Look first at the surface the binder has to cover. It is a mixed patch, made of helices, a pair of strands and the loops between them. Greasy side chains such as leucine, methionine and valine lie among many charged ones, both positive and negative. A good partner therefore has to do two jobs at once: fill the greasy spots and answer the charges. The target is citrate lyase holo-[acyl-carrier protein] synthase from Eubacteriales, and the binder is a minibinder of 75 residues. Everything said here about structure and binding is computed from models of the two proteins together; none of it is measured.

The target sequence: MERYVDLEEMLSFREKKVRIQEELRKKHKGMVTMALAMNIPGPVKTSPDILLAFEEGTKMLEQAVSDAGVRMKEMNVVSENAGYIKFYALDCTDAAAVKGLAVRLEENHPLGRLWDIDVYDKEGFSISRESLLSPVRKCLICGQDAKGCARNRSHSVEELYREVERLIHVWKSEKKSD
The starting binder, our first template: MSESERAMARLLARAKERMDAVDDSPDADESDAEALRERFLAKLAELPPSDEDAERIHRRILTLLNRFVDGYRNR

In silico complex, binder last:
Amino acid sequence: MERYVDLEEMLSFREKKVRIQEELRKKHKGMVTMALAMNIPGPVKTSPDILLAFEEGTKMLEQAVSDAGVRMKEMNVVSENAGYIKFYALDCTDAAAVKGLAVRLEENHPLGRLWDIDVYDKEGFSISRESLLSPVRKCLICGQDAKGCARNRSHSVEELYREVERLIHVWKSEKKSD
Amino acid sequence: MSESERAMARLLARAKERMDAVDDSPDADESDAEALRERFLAKLAELPPSDEDAERIHRRILTLLNRFVDGYRNR
């Protein structure tokens, strides 16, 4: 029962995310900012395995950004009952290019469906997948639109959370096999 | 960007964050989605758009809020 998150806590956490992102943007004027958070169904948003998946996401994202020649000017980590988020200010003005890197990571990594990488231009407006003609995020179980499935309660929370655990377990075992 | 367009874009971003929080919460239901829509309709009434670009964002917020609530009503 520890670590259960309700709607009020999720709303509060999301407001905190917005505030921190705005503060980061104001401090680093003219820069692209981004945040990596987790897409975890159900009331348990943190665990040792979810933390490992979060850390893999931050590692992969930071590597992709660095490989593209972009410096990270500031990084902040938030770890709360409602979830993990890492915030970044990037020495870069091309938000669409950064979002492209993020979407490719989300689409191509075994854990990528568990990550939610938001990228903001210098004015603080997010770059949508739609604006890059990228596919919508898909349901973990059926492959249909993830938001539609969530809103309709098409799959049980237990089923969705088991799929999260399965994805992490498979990734961990494949990593050991290498 | 006009001040009206900026204000609408900011409200759109806030609405999306709140809809995501509801979507991420297993205890949320149709009444929570309705309450969120009502709150944003009240905010929109306090911020009438003053140009055509702001009006487009205003309509997008309404469309998103209505689709959001419909998602909780539909199977």

In the modelled starting complex, the binder's helix 1 does most of the work. Its E17 forms salt bridges with the target's R14 and K17, its R18 pairs with the target's E15, and its D23 pairs with the target's R151. The loop after that helix lies near the target's L7, G42, P43 and R153, while helices 2 and 3 add a few contacts at the edge. Each candidate below changes one or two binder residues of the current template.

Rate R14→M with E17→F, two substitutions on the binder's helix 1, as a modification to the binder's binding.

Result: Harmful, most likely, and by a large predicted margin; the template stays. Before the change, the binder's E17 pairs with the target's R14 and K17 and rests against V18, though it also sits near the like-charged D118. The binder's R14 makes only marginal contact with the target's E15. The model settles on no reliable placement for the new side chains. A likely reason is that phenylalanine cannot answer two positive charges, but the substitutions come together, so the loss cannot be assigned to either.

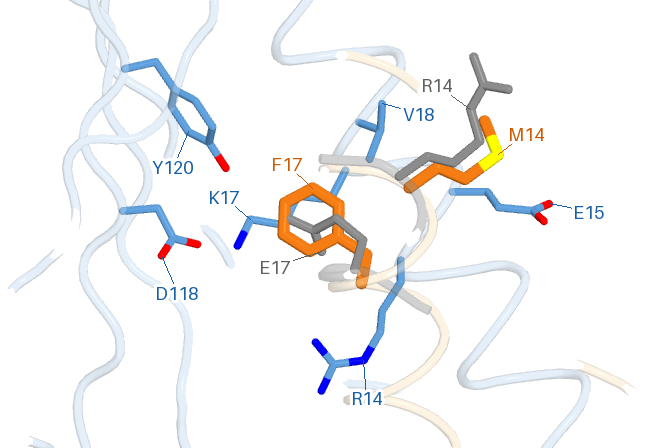
Close-up of R14→M and E17→F on the binder, old side chains gray and new ones orange, with the target's R14, E15, K17, V18, D118 and Y120 in blue. Dashes in these pictures mark polar contacts in a single prediction; the text follows the consensus of the predictions, so the two can differ.

Characterise the effect of D23→E on binding to the target. The residue sits near the end of helix 1, and the substitution keeps the negative charge while lengthening the side chain.

Result: Unfavourable: binding is predicted to suffer badly, and the template stays. The binder's D23 packs against the target's R151 and forms a salt bridge with it. With glutamate there, the modelled pose is no longer trustworthy. Since the charge is unchanged, the extra length is the likely problem: the shorter acid seems to suit this spot.

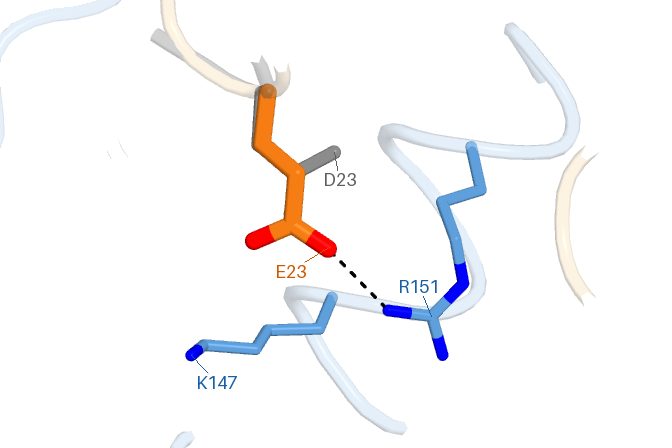
Close-up of D23→E on the binder, with the target's K147 and R151.

Does A42→R, on helix 2, undermine what the template already does well against the target?

Result: No, it is predicted to keep pace; the template stays. Neither the alanine nor the arginine holds any steady contact with the target. The likely reading is that this position lies outside the interface, so even a large, charged side chain changes little.

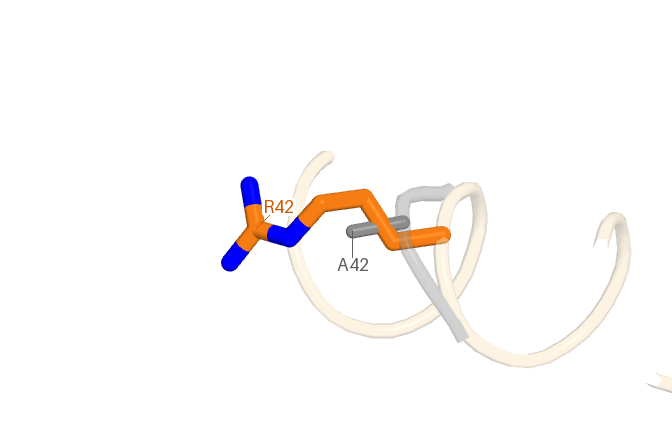
Close-up of A42→R on the binder, where no target residue is close enough to be drawn.

Is the S25→K variant a poorer binder of the target than the template? This residue is in the loop that follows helix 1.

Result: Yes, a much poorer binder, by prediction, and the template stays. The small S25 packs against the target's L7, and its backbone hydrogen-bonds to R153. The lysine variant gives no dependable pose to read. Probably a long, charged side chain is a poor neighbour for a leucine.

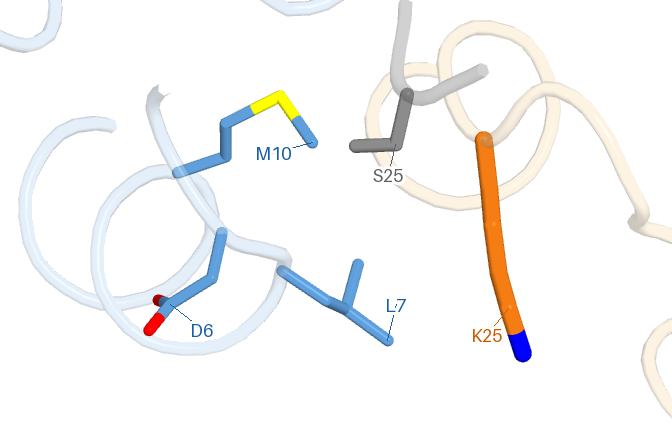
Close-up of S25→K on the binder, with the target's D6, L7 and M10.

Is it true that D24→W, at the end of helix 1, together with R75→H, at the binder's C-terminus, would leave binding to the target unaffected?

Result: No, binding would drop sharply, the models predict; the template stays. D24 forms a salt bridge with the target's R14, and its backbone hydrogen-bonds to K45. R75 only grazes N152. The new placements are too uncertain to interpret. Tryptophan has no charge to offer an arginine, which may explain much of the loss, but the two substitutions are not tested apart.

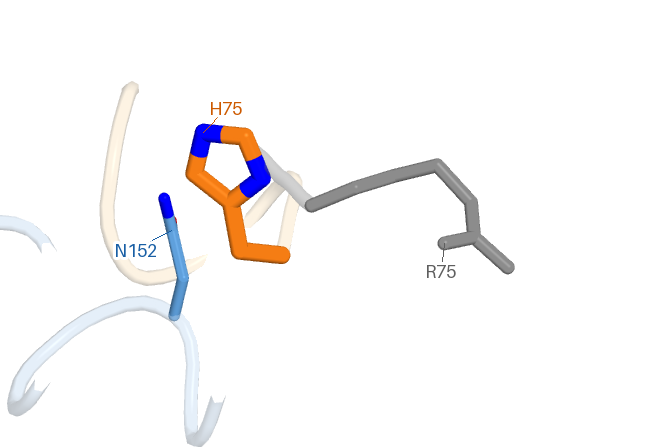
Close-up of R75→H, the variant laid onto the earlier design's pose, with the target's N152.

Sort N66→D, on helix 3, into one of three bins: stronger binder, weaker binder, or no change.

Result: No change, as far as the prediction can tell, and the template stays. N66 has no lasting contact with the target, and neither does the aspartate. The added negative charge probably sits too far from the target to matter.

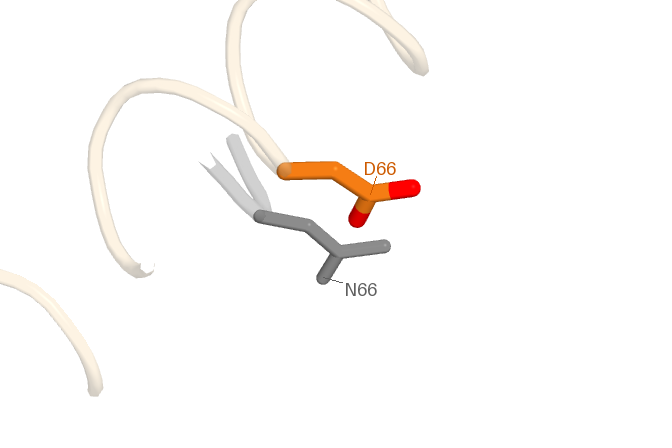
Close-up of N66→D on the binder, where no target residue is close enough to be drawn.

Rate E17→D, on helix 1, with D32→V, on helix 2, as a modification to the binder's binding.

Result: Harmful, most likely; the predicted loss is plain, and the template stays. E17 is the residue that pairs with the target's R14 and K17, and D32 packs against the target's L7. No firm new pose replaces those contacts. Aspartate keeps the charge but is shorter, so it may reach the two basic residues less well. The share owed to D32→V remains unknown.

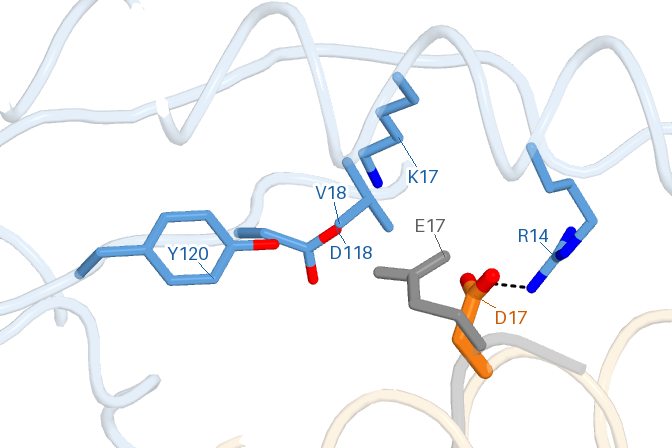
Close-up of E17→D on the binder, with the target's R14, K17, V18, D118 and Y120.

Characterise the effect of A9→G with V22→Q, both on helix 1, on binding to the target.

Result: Unfavourable: binding is expected to suffer heavily, and the template stays. A9 packs against the target's F125, and V22 against L7. Both substitutions take greasy surface away from greasy partners, which is the likely trouble. The variant's own contacts cannot be read with confidence, and the pair cannot be separated.

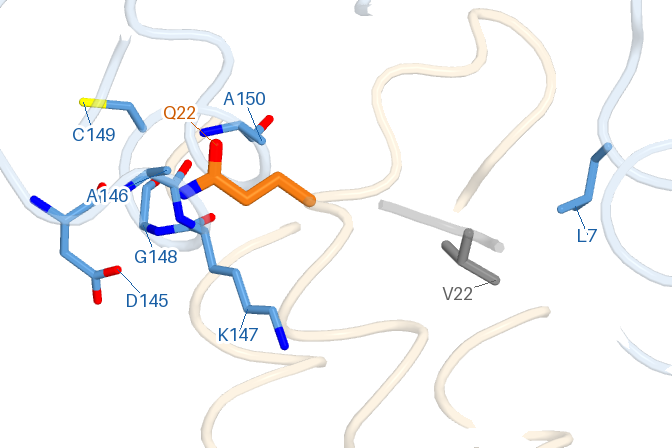
Close-up of V22→Q, the variant laid onto the earlier design's pose, with the target's L7, D145, A146, K147, G148, C149 and A150.

Does A28→P, in the loop after helix 1, joined by R56→E on helix 3, undermine what the template already does well against the target?

Result: Yes, it is predicted to undermine it severely; the template stays. The backbone of A28 hydrogen-bonds to the target's R153, while R56 has no steady contact with the target. The modelled variant has no well-defined interface. Proline restricts the backbone, so it may disturb that hydrogen bond, though a part played by R56→E cannot be excluded.

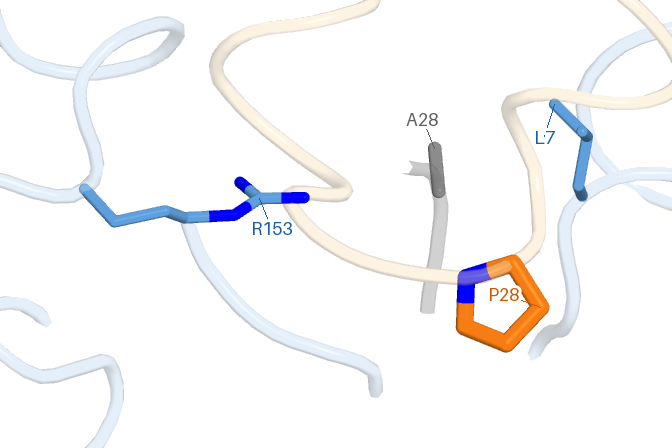
Close-up of A28→P, the variant laid onto the earlier design's pose, with the target's L7 and R153.

Is the Y72→F variant a poorer binder of the target than the template? The residue is on helix 3, and the substitution removes only a hydroxyl group.

Result: Yes, a poorer binder, according to the prediction, and the template stays. Y72 packs against the target's R151. Phenylalanine keeps the aromatic ring, yet its placement comes out uncertain. The hydroxyl seems to matter, but the listed contacts do not show how.

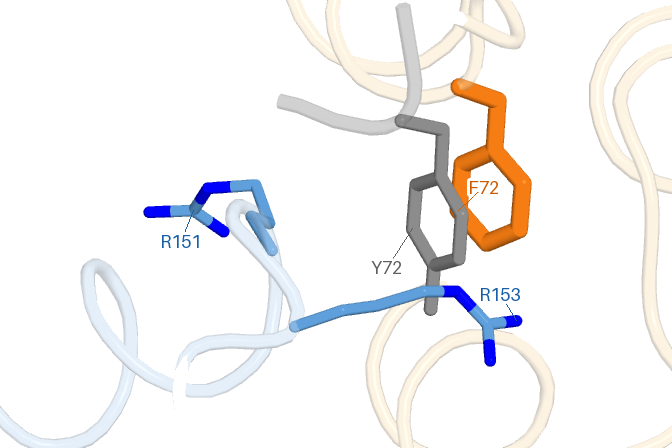
Close-up of Y72→F on the binder, with the target's R151 and R153.

Is it true that R10→L with A13→R, both on helix 1, would leave binding to the target unaffected?

Result: No, binding would rise, and by a large predicted margin. This variant becomes the new template. R10 barely meets the target's F125, and A13 has no steady contact at all. Now L10 packs against the target's E22, while R13 forms a salt bridge with E22 and packs against Y120. The binder's R14 also gains a salt bridge with the target's E15. There are costs: the binder's R6 lies close to the like-charged R25, and D24 loses its backbone hydrogen bond to K45. The new pairing of opposite charges is a likely source of the gain, but the credit belongs to both substitutions together.

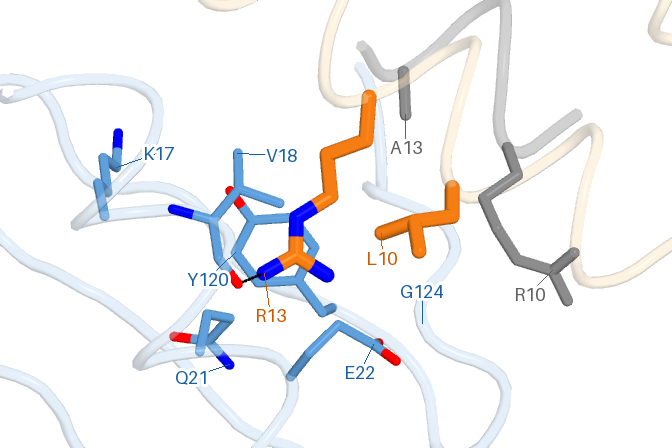
Close-up of R10→L and A13→R on the binder, with the target's K17, V18, Q21, E22, Y120 and G124.

Sort R18→V, on helix 1, into one of three bins: stronger binder, weaker binder, or no change.

Result: Stronger binder, by a plain predicted margin, and this variant becomes the new template. R18 packs against the target's L11 and pairs with E15. V18 gives up that salt bridge but packs against both residues. The binder's R14 still pairs with E15, so that charge is not left unanswered. A compact, greasy side chain probably suits L11 better than arginine does.

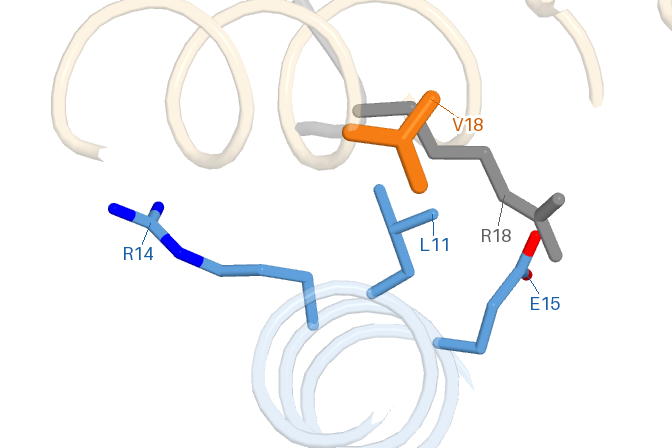
Close-up of R18→V on the binder, with the target's L11, R14 and E15.

Rate R14→I, on helix 1, with R39→F, on helix 2, as a modification to the binder's binding.

Result: Harmful, most likely, with a large predicted loss; the template stays. The binder's R14 pairs with the target's E15 and packs against V18, whereas I14 only brushes V18. R39 has a marginal touch on the target's L11, and F39 has none that lasts. Elsewhere, the side chain of R6 loses its hydrogen bond to the backbone of E123. Isoleucine cannot pair with an acid, which may contribute, but this candidate does not separate the two substitutions.

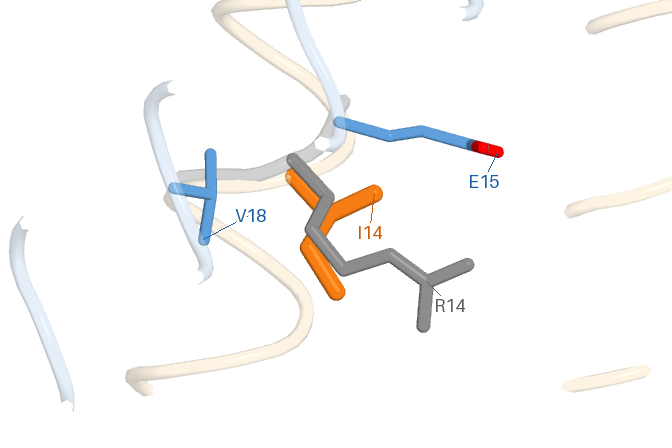
Close-up of R14→I on the binder, with the target's E15 and V18.

Characterise the effect of K43→R, on helix 2, on binding to the target.

Result: Unfavourable: binding is predicted to suffer plainly, and the template stays. Neither lysine nor arginine steadily contacts the target here, and the positive charge is kept. The binder's D20 does come near the like-charged D116, but nothing links that clearly to position 43. The contacts leave this result unexplained.

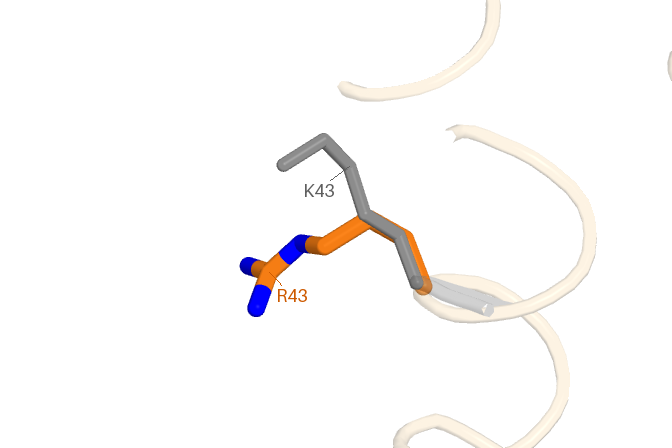
Close-up of K43→R on the binder, where no target residue is close enough to be drawn.

Does R39→F, on helix 2 and this time alone, undermine what the template already does well against the target?

Result: Yes, it is predicted to undermine it severely; the template stays. R39 only skims the target's L11, and the phenylalanine has no reliable pose. So slight a contact does not account for so large a loss. The comparison is still useful: this substitution is enough by itself for a large predicted drop, so the earlier pairing with R14→I says little about R14.

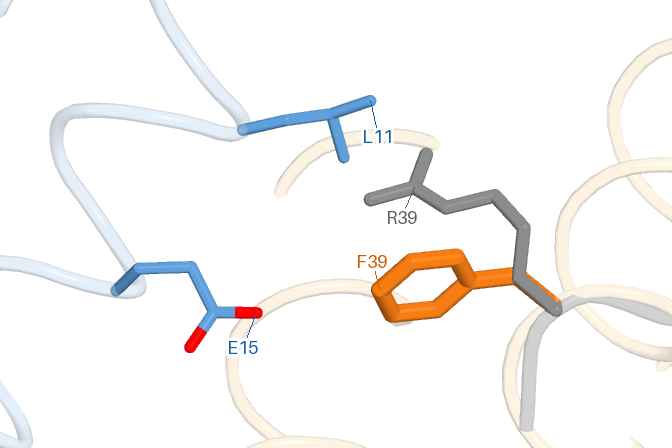
Close-up of R39→F, the variant laid onto the earlier design's pose, with the target's L11 and E15.

The best design overall is therefore the starting binder carrying R10→L, A13→R and R18→V. It is predicted to bind far better than the start, with a confidently modelled interface.

The final binder: MSESERAMALLLRRAKEVMDAVDDSPDADESDAEALRERFLAKLAELPPSDEDAERIHRRILTLLNRFVDGYRNR

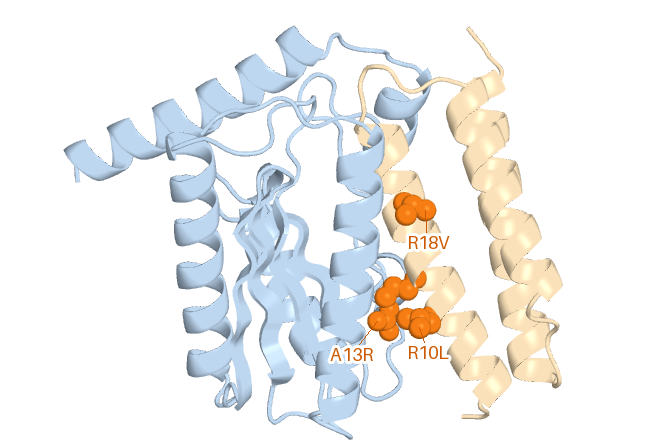
The whole final complex, target pale blue and binder pale orange, with the side chains that differ from the start as orange spheres.

What, then, does this target want from a binder? The predictions favor a charged and greasy helix 1. Position 13 favors a long basic side chain facing the target's E22 and Y120, with leucine at position 10 beside it, though those two are tested only together. Position 18 favors a compact, greasy residue against L11 and E15. Position 23 favors aspartate opposite R151, and even glutamate is predicted to cost a great deal.

Position 17 probably wants glutamate for the target's R14 and K17, and position 24 an acid for that same R14, but both are changed only in company. The same doubt covers the small or greasy residues at 9 and 22, the alanine at 28, the aspartate at 32 and the arginine at 14. In the loop, position 25 favors a small residue; a long, charged one is best avoided. Tyrosine at 72, lysine at 43 and arginine at 39 are also worth keeping, even though the contacts do not fully say why. Positions 42 and 66 tolerate the changes tried, so they offer freedom but, so far, no predicted gain.